The target is the putative mRNA interferase YoeB from Fusobacterium.

Target sequence: MKDGILWHPKAWNEYSKWIIDRNIAIAKKIVELTKDISKNGLLTGLGKPERLKHYKKAIYSRRITDEHRLVYDVFDDTVRILSCEGHYKDKNFDEY

Starting nanobody, numbered sequentially: EVQLVESGGGLVQAGGSLRLSCVASGIGANLFAMAWYRQPPGNERDWVATIAGGMTGYADSVKGRFTVSRDNAKNTLYLQMNSLEPEDTATYYCWDILGDIWGQGTLVTVSS

Backbone model:
Amino acid sequence: MKDGILWHPKAWNEYSKWIIDRNIAIAKKIVELTKDISKNGLLTGLGKPERLKHYKKAIYSRRITDEHRLVYDVFDDTVRILSCEGHYKDKNFDEY
Amino acid sequence: EVQLVESGGGLVQAGGSLRLSCVASGIGANLFAMAWYRQPPGNERDWVATIAGGMTGYADSVKGRFTVSRDNAKNTLYLQMNSLEPEDTATYYCWDILGDIWGQGTLVTVSS
Repeated sequence: MKDGILWHPKAWNEYSKWIIDRNIAIAKKIVELTKDISKNGLLTGLGKPERLKHYKKAIYSRRITDEHRLVYDVFDDTVRILSCEGHYKDKNFDEY
Repeated sequence: EVQLVESGGGLVQAGGSLRLSCVASGIGANLFAMAWYRQPPGNERDWVATIAGGMTGYADSVKGRFTVSRDNAKNTLYLQMNSLEPEDTATYYCWDILGDIWGQGTLVTVSS
């Protein structure tokens, strides 16, 4: 697994919007979770990591809050953030 | 560590303009998520403006008068302040939101 984190453009905009709306605690939690993925791997660590059962490809989730999830996969041997706002049940990651 | 240095403060008459600068330096310095705050004399720090990615946000009291921007090549955050009012008198601070690093502040005094 390569060092670093990739961001899908939609996820980058969601993260930026948390900061613009001054939800700094949420933005800092997202950073904490991304660092934990790099340190502990895809399914071990903070935020109750899980693999999403609906998808054939490997897609993972961690809890930011009760309402919001950090959703990620692996692209080109690097962790890629797909979403950091809302719940994965309301999104279709096959389109990513 | 990241360091932030504000400059551009000074004395200006009401109705005037100033541009503040905040230069970021050190390992890990970047301007992705930055804010301006101000502390009027004898008061707490108040939010002024935020820039994150390609988005900006402003306090109602400064909308239309202040503009936050950045020049990533110079690692410099700017606050353009127009139509200044005596109530804008404060020490202005820049903040690296995610690194939780503050600058030392630059004093702006707006005389009537």

Every structure and effect described here is computed rather than measured.

The first mutant combines F32Y and A33P in CDR1, and predicted binding is essentially unaltered. Tyr32 keeps phenylalanine's contacts with the target's Trp12, Tyr15 and Ile19, and its hydroxyl allows a hydrogen bond to Ser16. Pro33 meets target Ile19 as alanine does. With no net gain, the starting design remains the current lead.

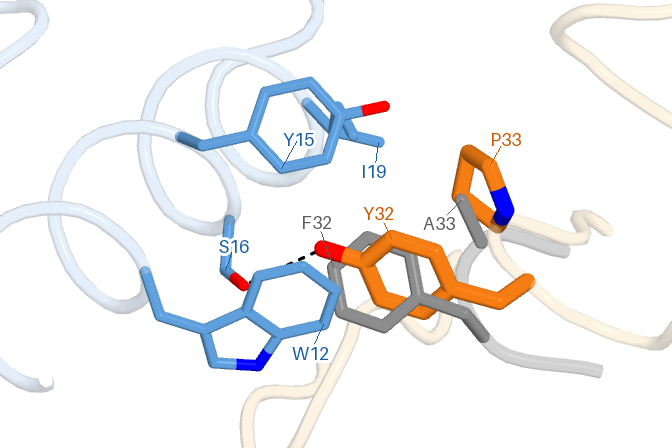
F32Y and A33P beside target Trp12, Tyr15, Ser16 and Ile19, with old side chains gray, new ones orange and target residues blue. The close-ups each come from a single predicted structure, whose polar contacts are dashed; the discussion ignores those that don't recur across predictions.

Setting I97L and L98F in CDR3 against the current lead gives the lead a large predicted advantage. Ile97 normally rests on the target's Ile24, and Leu98 on its Tyr15 and Ile19. The mutant cannot be placed reliably. Both replacements are hydrophobic, which suggests that shape matters too.

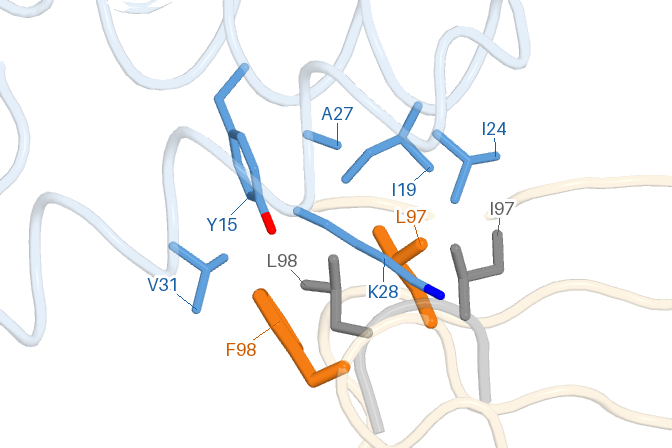
I97L and L98F near target Tyr15, Ile19 and Ile24.

With F32N and T50R, the nanobody likely ranks far below the current lead as a binder. No dependable docking emerges. Asparagine removes the ring that covers target Trp12, Tyr15 and Ile19, while arginine puts a long, charged chain where CDR2's threonine meets target Ile20. Either could disrupt this largely nonpolar surface.

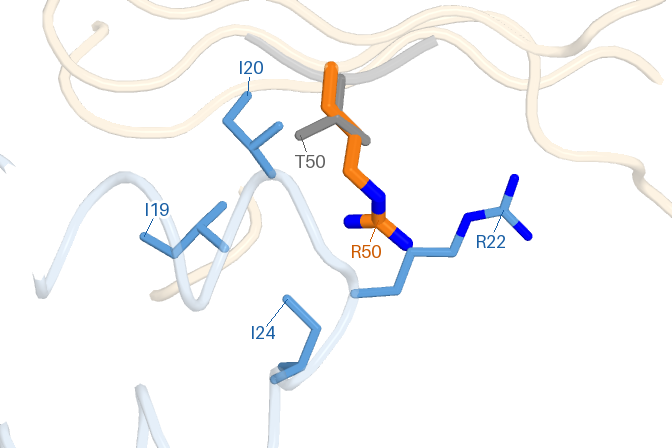
T50R near target Ile19, Ile20 and Arg22.

When T50G and L98M are modeled, the complex is destabilized, and the nanobody binds in another orientation. Gly50 loses target Ile20 and only grazes Trp12, while Met98 trades target Tyr15 for Arg22 and keeps Ile19. Removing one side chain and making another more flexible may loosen the original fit.

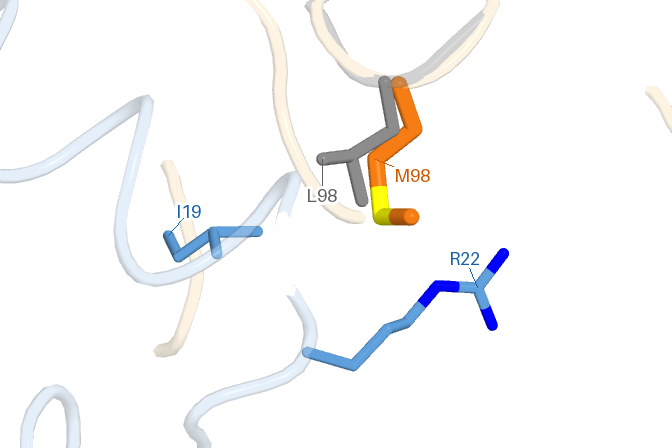
L98M near target Ile19 and Arg22, with the old binder laid onto the new pose.

F32V with M55V produces much weaker predicted binding. In the current lead, CDR2's Met55 lies along a target helix, touching Asn13, Ser16, Lys17 and Ile20. Short, branched valine probably matches neither that reach nor the breadth of Phe32, and the mutant's placement is uncertain.

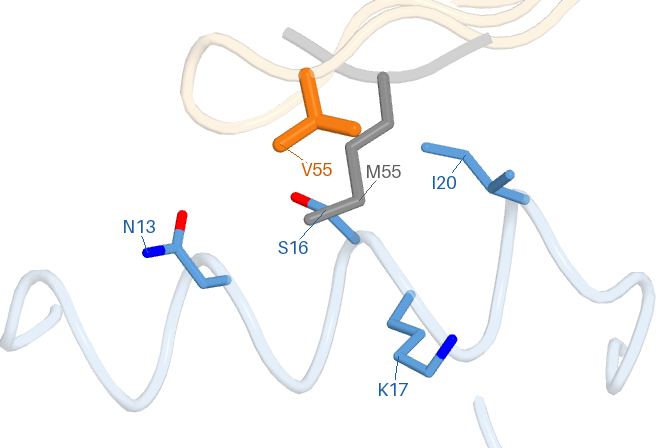
M55V beside target Asn13, Ser16, Lys17 and Ile20.

Between the A52S and L98T mutant and the current lead, predicted binding favors the lead. Ser52 in CDR2 retains alanine's contacts with target Ser16, Ile19 and Ile20 and adds a hydrogen bond to Ser16. Thr98, however, loses target Ile19 and hardly reaches Tyr15. Lost packing, or a hydroxyl placed against isoleucines, may outweigh the new bond.

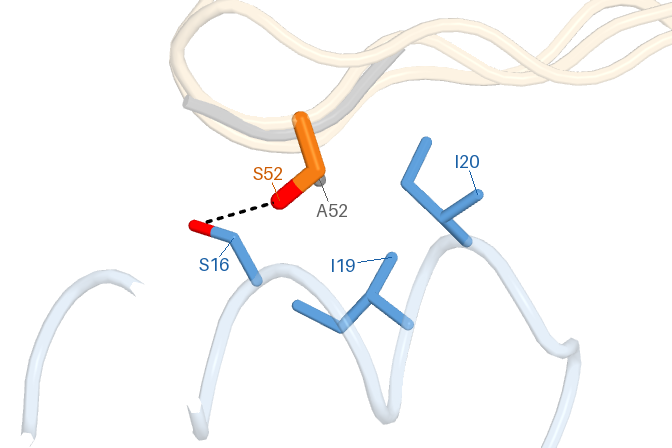
A52S beside target Ser16, Ile19 and Ile20.

Carrying F32L and M55L, the nanobody is expected to rank far below the current lead. No trustworthy arrangement is found. Leucine preserves hydrophobicity but lacks both the flat face of Phe32 and the unbranched length of Met55, features that may suit the target's helix.

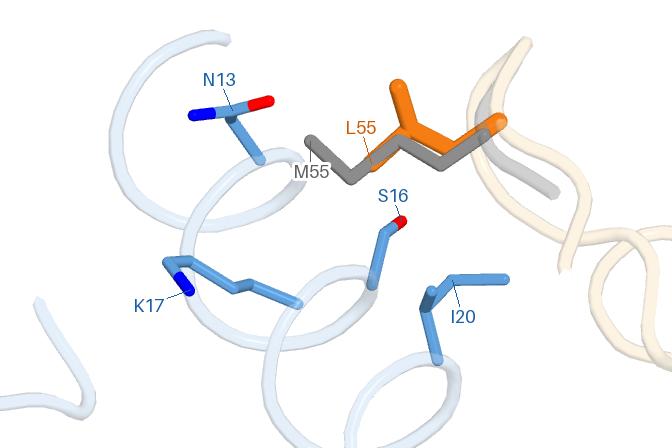
M55L beside target Asn13, Ser16, Lys17 and Ile20.

Modeling T50S with D100W destabilizes the complex. Ser50, lacking threonine's methyl group, only brushes target Ile20. In CDR3, Trp100 lies against target Lys28 but cannot form aspartate's salt bridge to it. Either loss could be responsible.

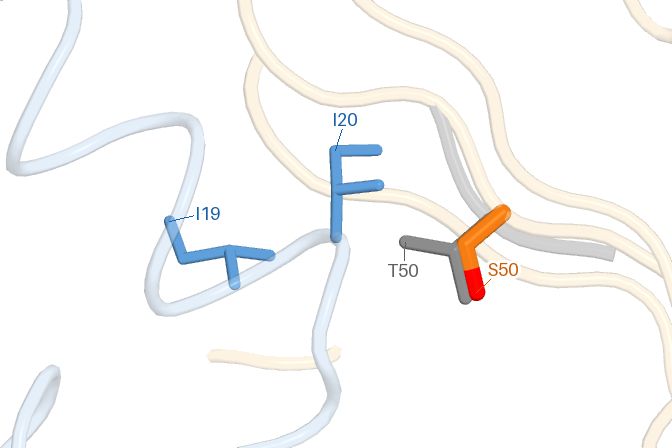
T50S beside target Ile19 and Ile20.

What F32L and T56S produce is weaker predicted binding. Leu32 holds no lasting contact with the target, and the binder's Met55 loses target Lys17. Position 56 in CDR2 skims target Ile20 both before and after, so the missing aromatic ring is the likelier cause.

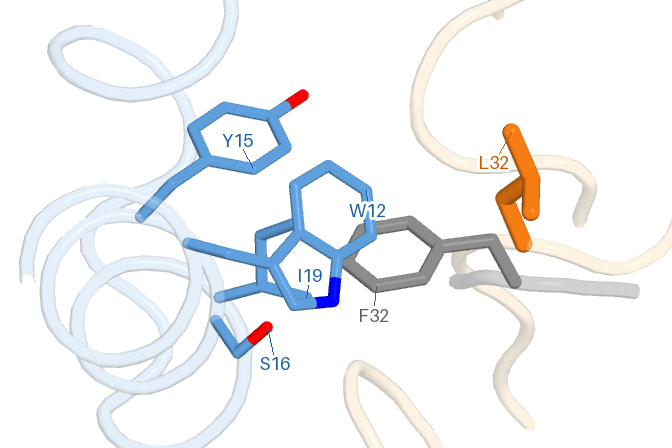
F32L near target Trp12, Tyr15, Ser16 and Ile19.

Against F32W with T50F, the current lead has a large advantage in predicted binding. The nanobody reorients: Trp32 moves to target Lys28 and Val31, while Phe50 leaves Ile20 for the target's Trp12, Tyr15, Ser16 and Ile19, formerly covered by Phe32. That patch seems to attract a ring, but the original arrangement may lack room for these larger residues.

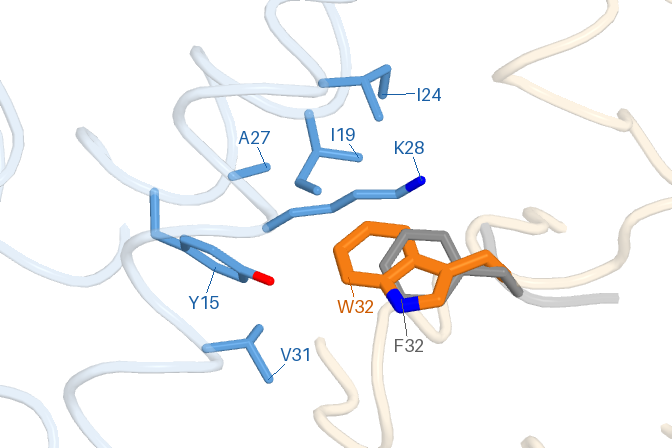
F32W near target Lys28 and Val31, with the old binder laid onto the new pose.

With F32Y and L98E, the nanobody likely ranks above the current lead as a binder. Tyr32 gives up target Ile19 but stays against Trp12 and Tyr15, and hydrogen-bonds to Trp12 and Ser16. Glu98 replaces leucine's packing with a hydrogen bond to target Tyr15. These polar partners plausibly reward both mutations, though their shares cannot be separated. This mutant becomes the current lead.

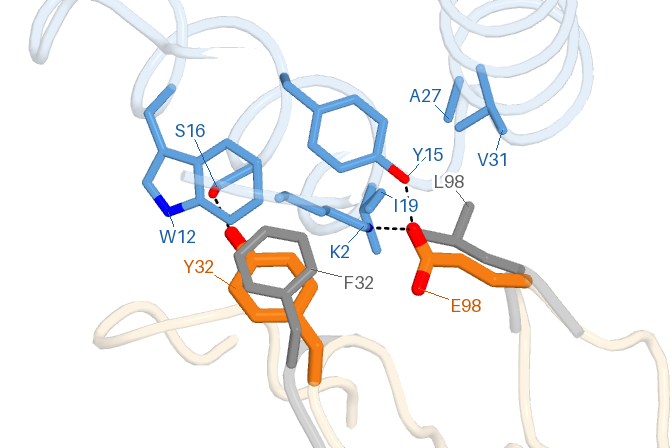
F32Y and L98E near target Trp12, Tyr15, Ser16 and Ile19.

When I51E and E98Q are modeled, the complex is strongly destabilized. CDR2's Ile51 only grazes target Ile20, and Glu51 makes no persistent contact. Gln98 leaves target Tyr15 for Val31. The binder's Trp95 gains target Lys28, but its Ala52 loses Ile19 and Ile20, and its Ile97 loses Ile24. Position 51 often faces a nanobody's core, so a charge there may unsettle the loop.

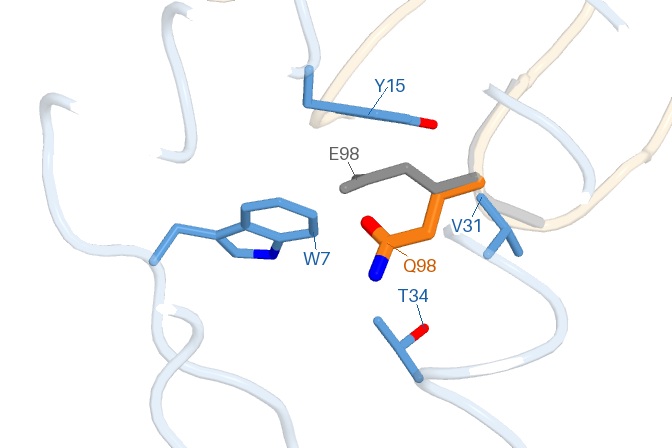
E98Q near target Tyr15 and Val31, with the old binder laid onto the new pose.

Y32L with I51V produces much weaker predicted binding, with no well-defined docking. Valine trims a residue that scarcely meets target Ile20, whereas leucine removes the ring and hydroxyl that engage target Trp12, Tyr15 and Ser16. The other Leu32 mutants also point to position 32 as the main suspect.

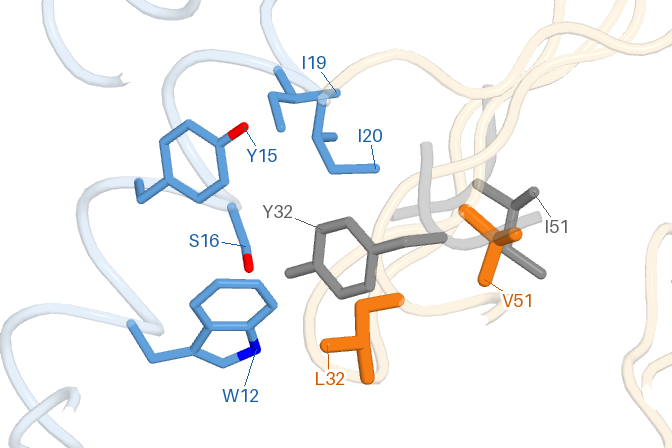
Y32L and I51V near target Trp12, Tyr15, Ser16 and Ile20.

Comparing W95Q and E98L with the current lead, the predicted advantage goes to the mutant. In CDR3, Gln95 gives up tryptophan's contact with target Ile24. The restored Leu98 loses the hydrogen bond to target Tyr15 and only skirts Tyr15, Ala27 and Lys28. The binder's Tyr32 regains target Ile19 but loses its bond to Trp12. These contacts do not readily explain the gain. Both mutations are carried forward in the current lead.

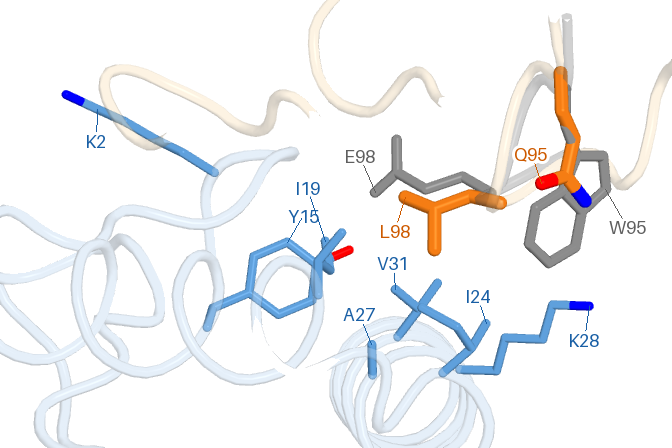
W95Q and E98L near target Tyr15, Ile24, Ala27 and Lys28.

With Y32F and T50W, the nanobody likely binds far more weakly than the current lead. Its position on the target is unresolved. Phenylalanine cannot make tyrosine's hydrogen bond to target Ser16, but it serves in the starting design, so bulky tryptophan crowding target Ile20 is the more probable problem.

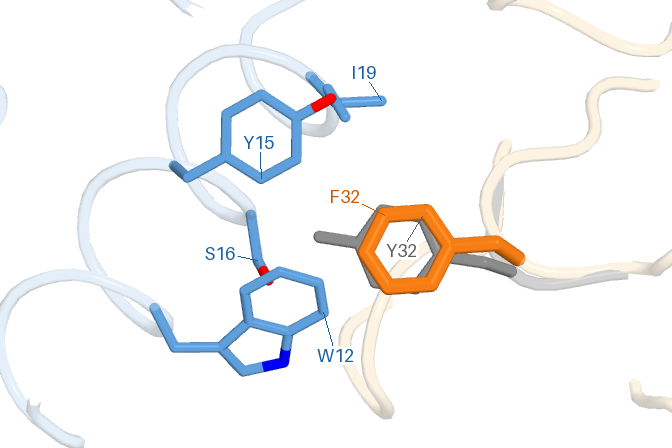
Y32F near target Trp12, Tyr15, Ser16 and Ile19, with the mutant laid onto the earlier design's pose.

Modeling M55S with D100W greatly destabilizes the complex. Ser55 keeps target Ile20 but loses methionine's contacts with Asn13, Ser16 and Lys17. Position 100 has only glancing contact with target Lys28 in both this mutant and the current lead, so shortening Met55 probably accounts for most of the loss.

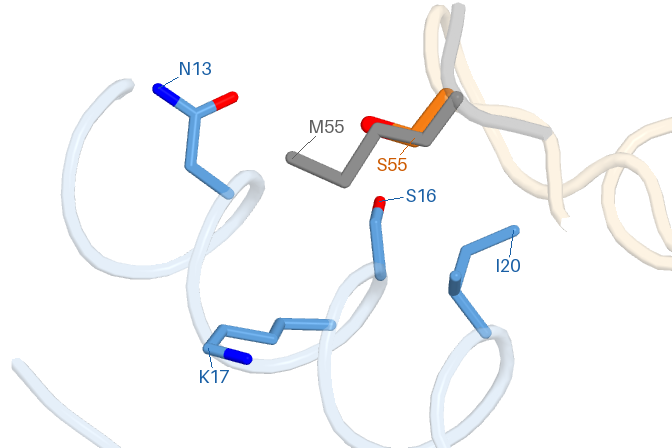
M55S beside target Asn13, Ser16, Lys17 and Ile20.

The best design overall differs from the start by F32Y and W95Q. It is predicted to bind better, and its modeled interface is moderately confident.

Final sequence: EVQLVESGGGLVQAGGSLRLSCVASGIGANLYAMAWYRQPPGNERDWVATIAGGMTGYADSVKGRFTVSRDNAKNTLYLQMNSLEPEDTATYYCQDILGDIWGQGTLVTVSS

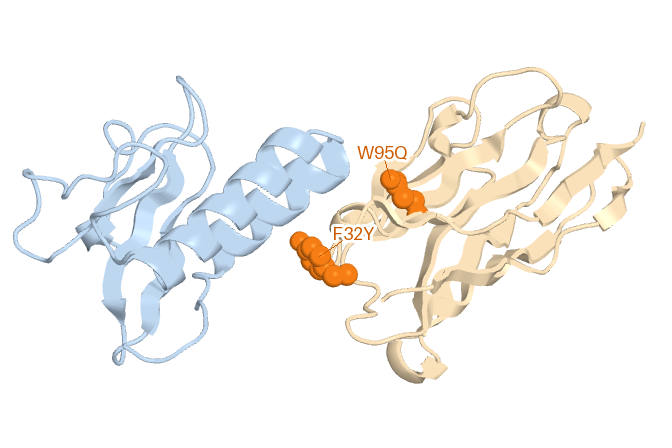
The final complex, with the target pale blue, the binder pale orange and side chains that differ from the start as orange spheres.

The predictions favor a binder that closely covers the target's helical surface from Trp12 to Ile24. Binder position 32 needs a six-membered aromatic ring against target Trp12, Tyr15 and Ile19, with tyrosine adding a hydrogen bond to Ser16. Position 55 suits long, flexible methionine, spanning target Asn13 to Ile20. Compact Ala33, Thr50 and Ala52 fit against target Ile19 and Ile20, while Ile97 covers Ile24 and framework Trp47 meets Arg22. Position 95 need not touch the target, and position 98 accepts leucine or glutamate, depending on the accompanying mutations.

Because every mutant carries two mutations, individual preferences remain inferences. The predictions disfavor nonaromatic residues or tryptophan at 32, shorter or branched side chains at 55, either enlarging or shrinking Thr50, and a charge at 51. An added hydrogen bond does not by itself ensure tighter predicted binding, especially when nonpolar packing is lost alongside it.